Designing a nanobody against a cold shock domain

The nanobody covers a strand surface on a cold shock domain-containing protein from Chloroflexota. Tryptophan, tyrosine, phenylalanine and histidine rings lie exposed there among polar and charged side chains, and the site extends onto neighboring loops.

Target: MHEYRDRTSECQRCGIPFIWTAGEQRAAGGIEPTRRLCPACAQLLPAVSRERGLVKWYNLRRGYGFISRSTGEDLFFHRDALPADAGAIEPNLLLEYGIEHTAKGPQANQIRVLT

Starting nanobody: QVQLQESGGGLVQAGGSLRLSCAVSGSSGFLLGTGWYRQAPGKQREFVASISFYGSIDYRDSVKGRFTISRDNAKNTVYLQMNSLKPEDTAVYYCNAEYIGSGSPDKTYNYWGQGTQVTVSS

This is the structural model for those sequences.
Amino acid sequence: MHEYRDRTSECQRCGIPFIWTAGEQRAAGGIEPTRRLCPACAQLLPAVSRERGLVKWYNLRRGYGFISRSTGEDLFFHRDALPADAGAIEPNLLLEYGIEHTAKGPQANQIRVLT
Amino acid sequence: QVQLQESGGGLVQAGGSLRLSCAVSGSSGFLLGTGWYRQAPGKQREFVASISFYGSIDYRDSVKGRFTISRDNAKNTVYLQMNSLKPEDTAVYYCNAEYIGSGSPDKTYNYWGQGTQVTVSS
Repeated sequence: MHEYRDRTSECQRCGIPFIWTAGEQRAAGGIEPTRRLCPACAQLLPAVSRERGLVKWYNLRRGYGFISRSTGEDLFFHRDALPADAGAIEPNLLLEYGIEHTAKGPQANQIRVLT
Repeated sequence: QVQLQESGGGLVQAGGSLRLSCAVSGSSGFLLGTGWYRQAPGKQREFVASISFYGSIDYRDSVKGRFTISRDNAKNTVYLQMNSLKPEDTAVYYCNAEYIGSGSPDKTYNYWGQGTQVTVSS
């Protein structure tokens, strides 16, 4: 078991010292962010969020499909967003993805297959 | 609801140029592609050019090398640059947008603009 401890750091934007808590480290899997920011400055950055959802259907010939989401409307994805090692894409396959909002509509990006 | 608004038509001398614009507004799923069609009086509507979501571009043979379709994703607007215009290019030009919804993998929806007149005089 890796053990995390609160760490003192300096904000790379404003220079104020702050605590990077053990809980925050655990939630990030121990991976240090590219920029360490205090809580106030971190609120100025857009949140990076990923969702999990299930393939609703995938049209192999056309190379696109939709993901059923528990939190909203079905989400479009194109095969270019799938990992190279994705394998067969079938209904109810569990995916993890980000959401890109475009003028064409929202779509999944950076898809990972789970399980 | 999806609405398409064409602009840029008009009267031009043979050999001249025009640029058509089509602004796409509203939403009905995911936009698969946009294109241009034209219809001369007494003739069937015919394909001119298309650009897919994936970047595939296709042209009617008679306009290849003279017409260029392009897309501004930020404005959700498609353009048709028409160079070296000929009298036979005279027609009403229609914008088309094709959408896919999540309900069925095989059903798409096509939306059409009102058209813009292009007249090429000799």

All structures and binding changes here are computed, with none checked by experiment. Numbering runs sequentially along each chain, without an antibody scheme.

At the start, the binder's CDR1 meets the loop around target Lys104, CDR2 lies against target His78, and CDR3 covers target Trp57 and Phe66. Each mutant is made from the template, the best design so far.

1. What do I100F and S102W, both in CDR3, do to binding? Prediction: The pair is computed to be strongly unfavorable. In the template, binder Ile100 rests against target Trp57, Tyr64, Phe66 and Phe76. Binder Ser102 hydrogen-bonds to target Asp74 and has backbone hydrogen bonds with target Lys56 and Trp57. Large rings may crowd these sites, but the mutant cannot be placed reliably, and neither mutation can be blamed alone. The template stays.

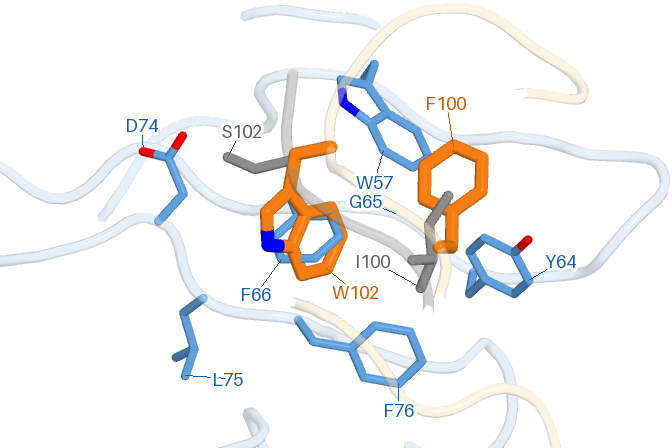
I100F and S102W laid onto the template's pose near target Trp57, Phe66 and Asp74, with old side chains gray, new ones orange and target residues blue. Dashes in these pictures mark polar contacts in a single prediction; the description keeps to bonds found in a majority of the models.

2. How does Y54W in CDR2 fare with S104T in CDR3? Prediction: Computed binding is about the same, so neither is kept. Binder Tyr54 lies against target His78. Tryptophan keeps that contact, adds a hydrogen bond to it and reaches target Tyr64, while binder residue 104 only grazes target Trp57 in either form. Binder Gly103 gains a backbone hydrogen bond with target Trp57, but binder Phe53 leaves target His78, so gains and losses may cancel.

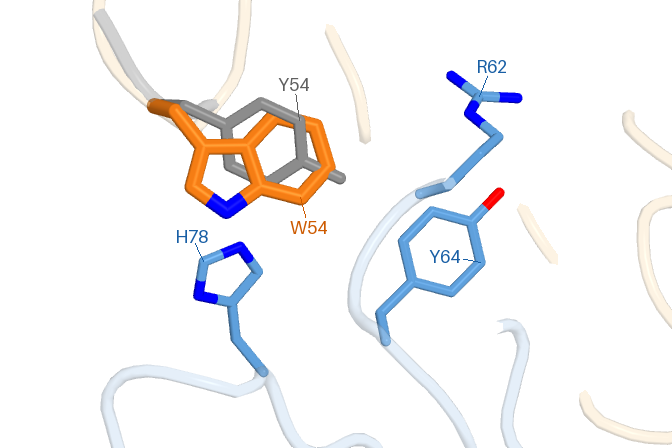
Y54W near target Arg62, Tyr64 and His78, with the old binder laid onto the new pose.

3. What happens with Y54F and I100Y? Prediction: This mutant is predicted to weaken binding greatly and is set aside. It removes a hydroxyl beside target His78 and puts a phenol where binder Ile100 fits among four target rings. With no dependable model of the complex, crowding at position 100 is only a possibility.

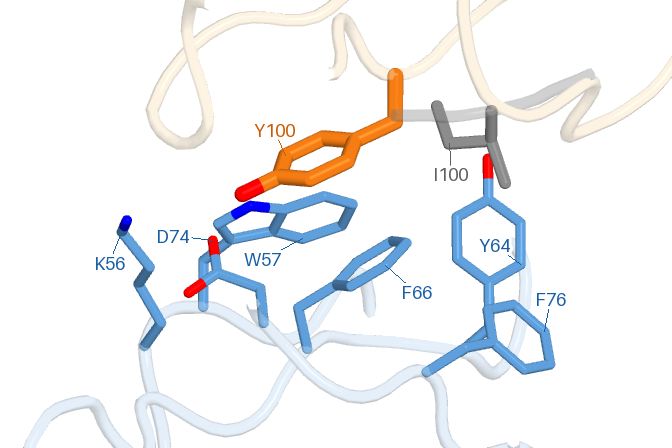
I100Y among target Trp57, Tyr64, Phe66 and Phe76.

4. What follows from F53W in CDR2 and P105L in CDR3? Prediction: The combination is computed to be unfavorable. Binder Phe53 contacts target Phe76, His78, Lys104 and Gln107, while binder Pro105 rests on target Trp57 and has a backbone hydrogen bond with target Asn59. A larger ring or a less rigid loop could disturb this fit, though the new contacts are uncertain. The template is unchanged.

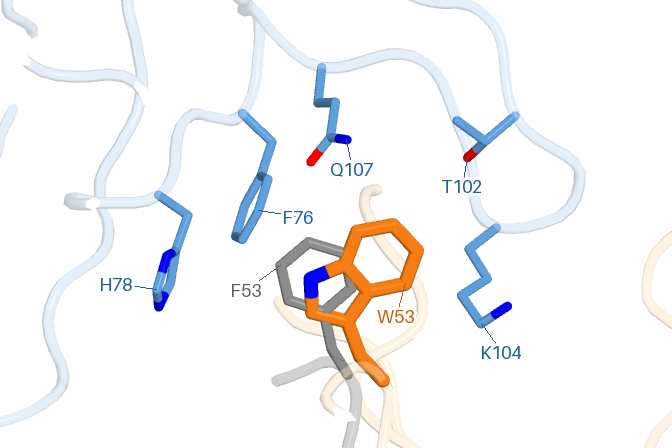
F53W beside target Phe76, His78, Lys104 and Gln107.

5. How does binding respond to F53M and S102A? Prediction: Together they are predicted to weaken it, and both are dropped. Methionine removes the binder's ring beside target Phe76 and His78, and alanine lacks the hydroxyl that serine offers target Asp74. Either loss could matter, and no trustworthy structure is available to separate them.

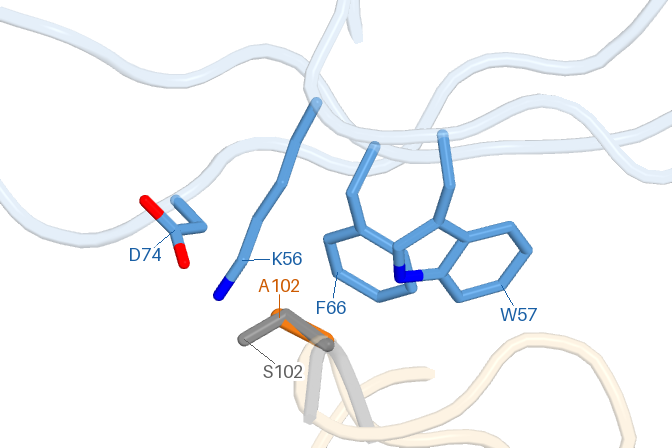
S102A near target Lys56, Trp57, Phe66 and Asp74.

6. What is the effect of S56G in CDR2 with S104D? Prediction: The pair is computed to be favorable and enters the template. Binder residue 56 has no lasting target contact before or after, and binder residue 104 still only brushes target Trp57. The contacts do not explain the gain. Loop shape may contribute, as may a negative charge near a surface bearing lysines and arginines.

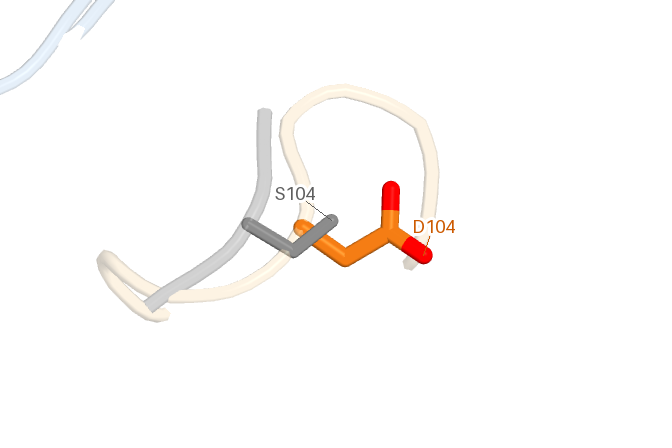
S104D, with the old binder laid onto the new pose and no target residue near enough to draw.

7. What do L31I in CDR1 and D104G do? Prediction: They are predicted to weaken binding, so the template keeps Leu31 and Asp104. Like leucine, binder Ile31 lies against target Lys104 and forms a backbone-to-backbone hydrogen bond with it. Binder residue 104 remains marginal to target Trp57. These unchanged contacts offer no explanation, although losing aspartate's charge or loosening CDR3 might be costly.

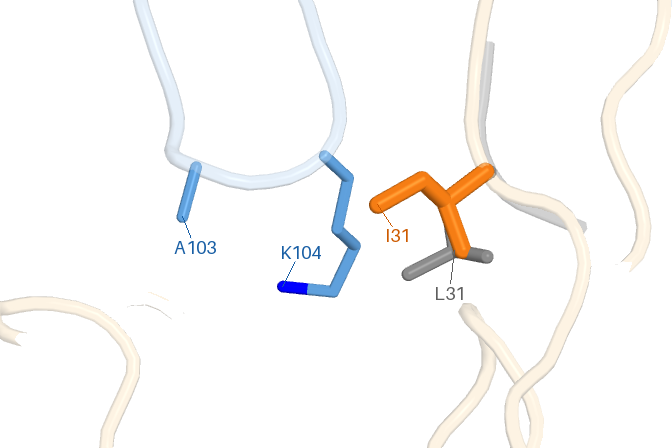
L31I beside target Ala103 and Lys104.

8. How does L31Q fare alongside S102I? Prediction: The result is computed to be highly unfavorable, and the template stands. Glutamine puts a polar group where binder Leu31 meets target Lys104. Isoleucine replaces the small hydroxyl side chain beside target Asp74 with branched hydrocarbon. Both plausibly suit their surroundings less well, but how this mutant would sit is unresolved.

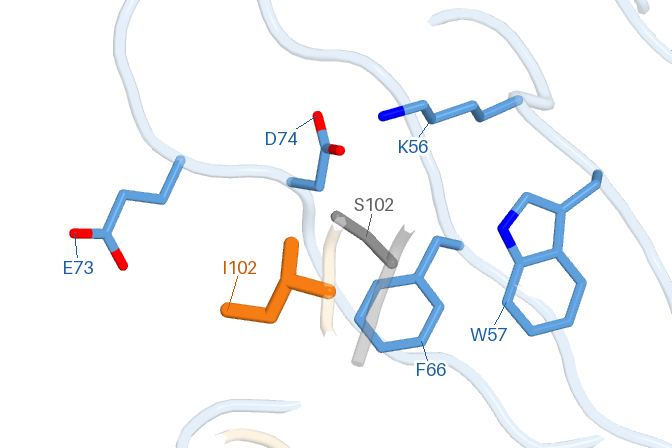
S102I near target Lys56, Trp57, Phe66 and Asp74.

9. What comes of L32F in CDR1 and G101S in CDR3? Prediction: These mutations are predicted to weaken binding sharply and are discarded. Binder Leu32 leans on target Tyr64, and binder Gly101 skims target Trp57 and Phe66. The mutant has no reliable placement. The ring may be too bulky, or serine may alter the loop's backbone.

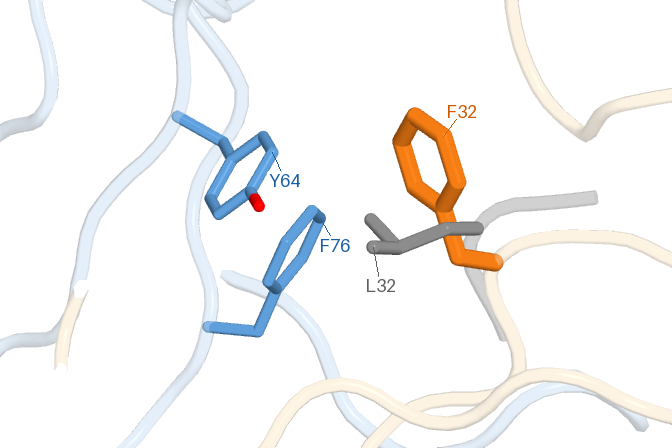
L32F beside target Tyr64 and Phe76.

10. What does F30P in CDR1 do alone? Prediction: It is computed to be unfavorable and is not kept. Binder Phe30 spans target Phe76 and the stretch from Lys104 to Gln107, whereas proline contacts only target Phe66 and Phe76. Binder Asn76, in the framework, also loses target Ala103, and binder Ile100 loses target Trp57. This suggests that the aromatic ring holds the target loop and helps seat the wider interface.

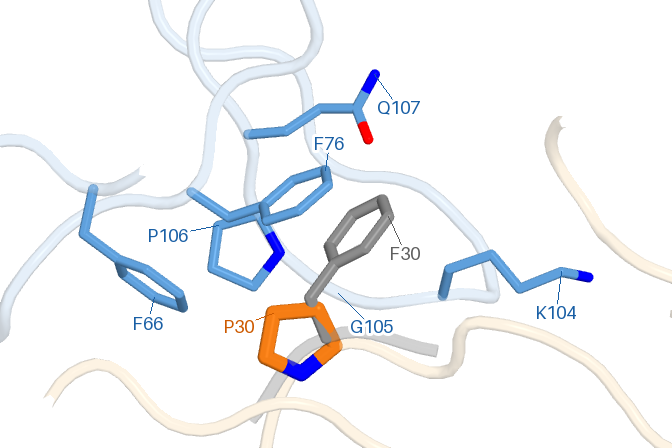
F30P with target Phe66, Phe76 and Lys104 through Gln107.

11. What happens when L32Q accompanies I100V? Prediction: The mutant is predicted to weaken binding by a wide margin, leaving the template as it is. Glutamine brings an amide to the hydrophobic contact with target Tyr64, and valine offers the target's aromatic cluster one carbon fewer. Poorer nonpolar packing is a reasonable inference, without a firm structure to confirm it.

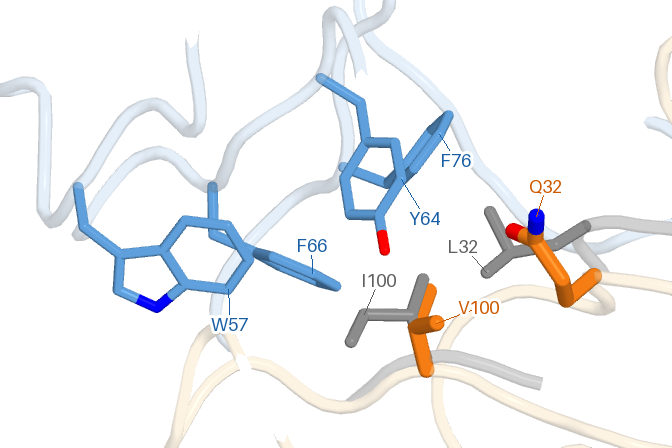
L32Q and I100V near target Trp57, Tyr64, Phe66 and Phe76.

12. How does P105M fare by itself? Prediction: It is computed to be roughly neutral, and proline stays. Methionine preserves both the packing against target Trp57 and the backbone hydrogen bond with target Asn59, and adds packing against that asparagine. Proline's ring therefore seems dispensable, which makes lost rigidity a less likely explanation for mutant 4.

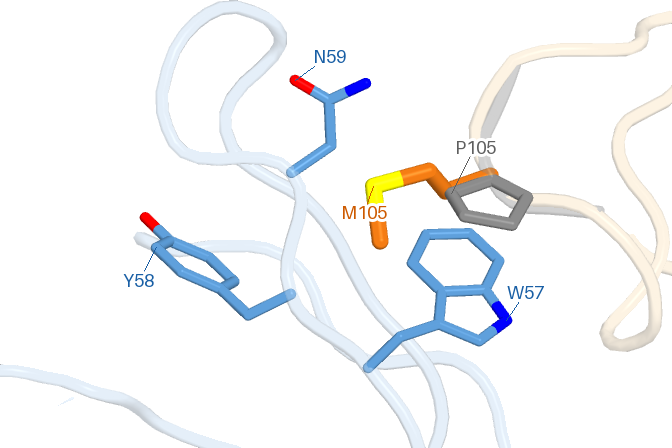
P105M beside target Trp57, Tyr58 and Asn59.

13. What is the effect of D106N and T108N in CDR3? Prediction: The two are predicted to weaken binding, and neither is adopted. Binder Asp106 lightly touches target Asn59 and Arg61, while asparagine retains only the first. Binder residue 108 trades a faint contact with target Tyr64 for one with Arg62. Losing a negative charge near arginine may matter, but such tenuous contacts are thin evidence.

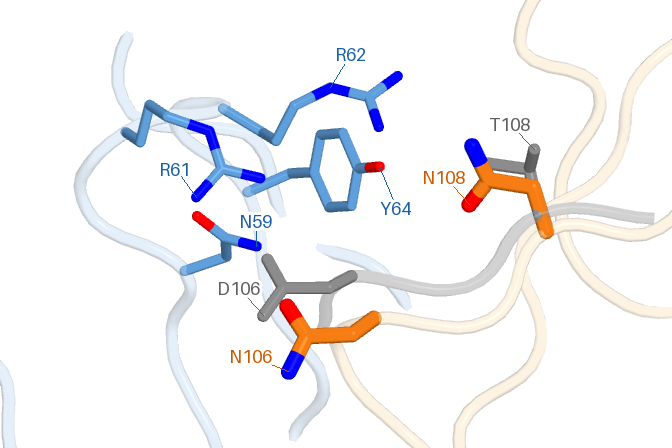
D106N and T108N near target Asn59, Arg61, Arg62 and Tyr64, with the old binder laid onto the new pose.

14. What does Y54D do alone? Prediction: It is predicted to strengthen binding and joins the template. Tyrosine's packing against target His78 shrinks to a glancing contact, while neighboring binder Phe53 gains packing against target Phe76. A short side chain may let that neighbor settle, and a carboxylate may suit the nearby histidine. Since tryptophan brings no net gain in mutant 2, extensive contact here appears unnecessary.

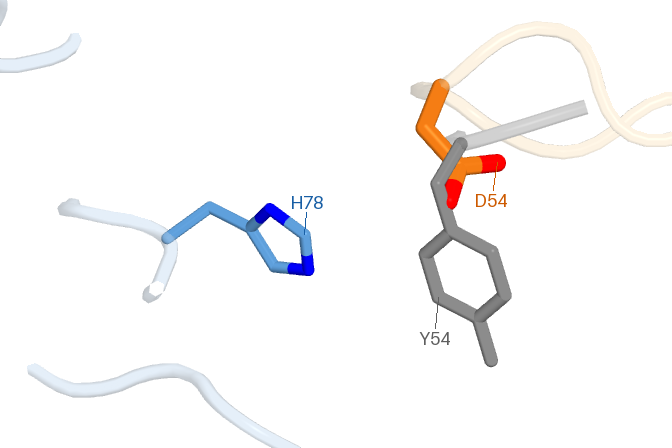
Y54D beside target His78.

15. How does binding respond to F30Y with G101R? Prediction: This pair is computed to be favorable, and both are carried forward. Binder Tyr30 keeps phenylalanine's contacts with target Phe76, Lys104, Gly105 and Gln107 and adds a hydrogen bond to Gln107. Binder Arg101, like glycine, only skims target Trp57 and Phe66. Binder Ser102 now bonds to target Lys56 through a side-chain hydrogen bond in place of a backbone one. The tyrosine hydroxyl is a plausible contributor, but neither mutation is tested alone.

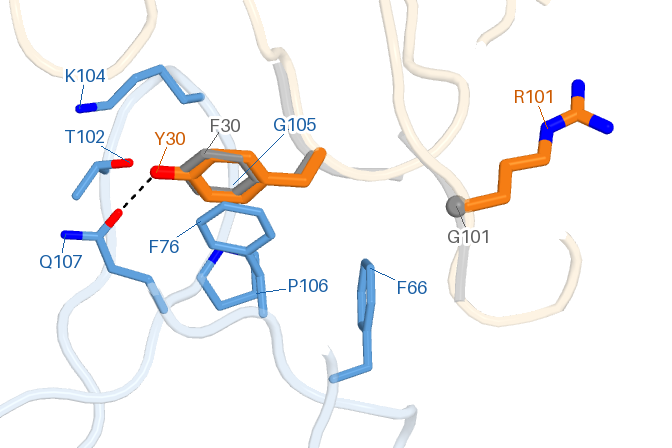
F30Y and G101R with target Phe66, Phe76, Lys104 and Gln107.

16. What follows from D54E and P105D? Prediction: The combination is computed to be strongly unfavorable, so the template remains. Binder Glu54 grazes target His78, as aspartate does, and also target Lys104. Binder Asp105 gives up most of proline's contact with target Trp57, although binder Asp106 gains a hydrogen bond to target Asn59. A charge replacing nonpolar packing on tryptophan may be the cost, but the longer glutamate cannot be excluded.

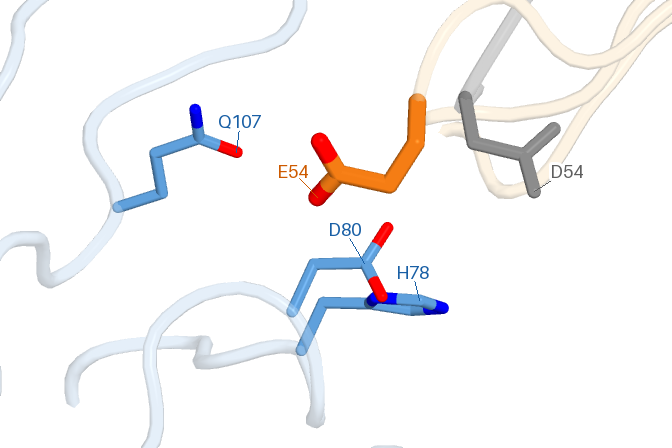
D54E near target His78, Asp80 and Gln107.

The best design overall is mutant 15, carrying F30Y, Y54D, S56G, G101R and S104D. It is predicted to bind far more strongly than the start, and its interface is modelled with moderate confidence.

Final nanobody: QVQLQESGGGLVQAGGSLRLSCAVSGSSGYLLGTGWYRQAPGKQREFVASISFDGGIDYRDSVKGRFTISRDNAKNTVYLQMNSLKPEDTAVYYCNAEYIRSGDPDKTYNYWGQGTQVTVSS

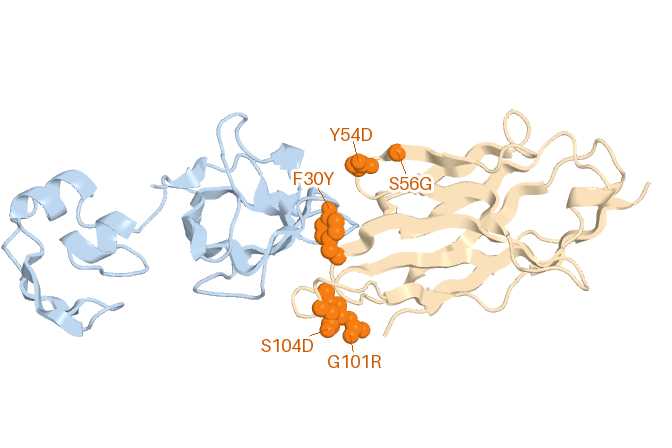
The final complex, with the target pale blue, the binder pale orange and side chains that differ from the start as orange spheres.

What does this target want from a binder? The predictions favor medium-sized aliphatic side chains on its aromatic surface: binder Ile100 against target Trp57, Tyr64, Phe66 and Phe76, and binder Leu32 against Tyr64. They favor rings at binder positions 30 and 53 beside target Phe76, with Tyr30 also bonding to target Gln107. Binder Leu31 pairs its backbone with target Lys104, small polar Ser102 links target Lys56 and Asp74, and either proline or methionine at binder position 105 covers target Trp57.

At the binder's margins, the predictions favor aspartate at 54 and, less certainly, at 104 and 106. They argue against proline at 30. On the evidence of paired mutations only, they also discourage resizing Ile100, replacing Leu31, Leu32, Phe53 or Ser102, and placing a negative charge at 105.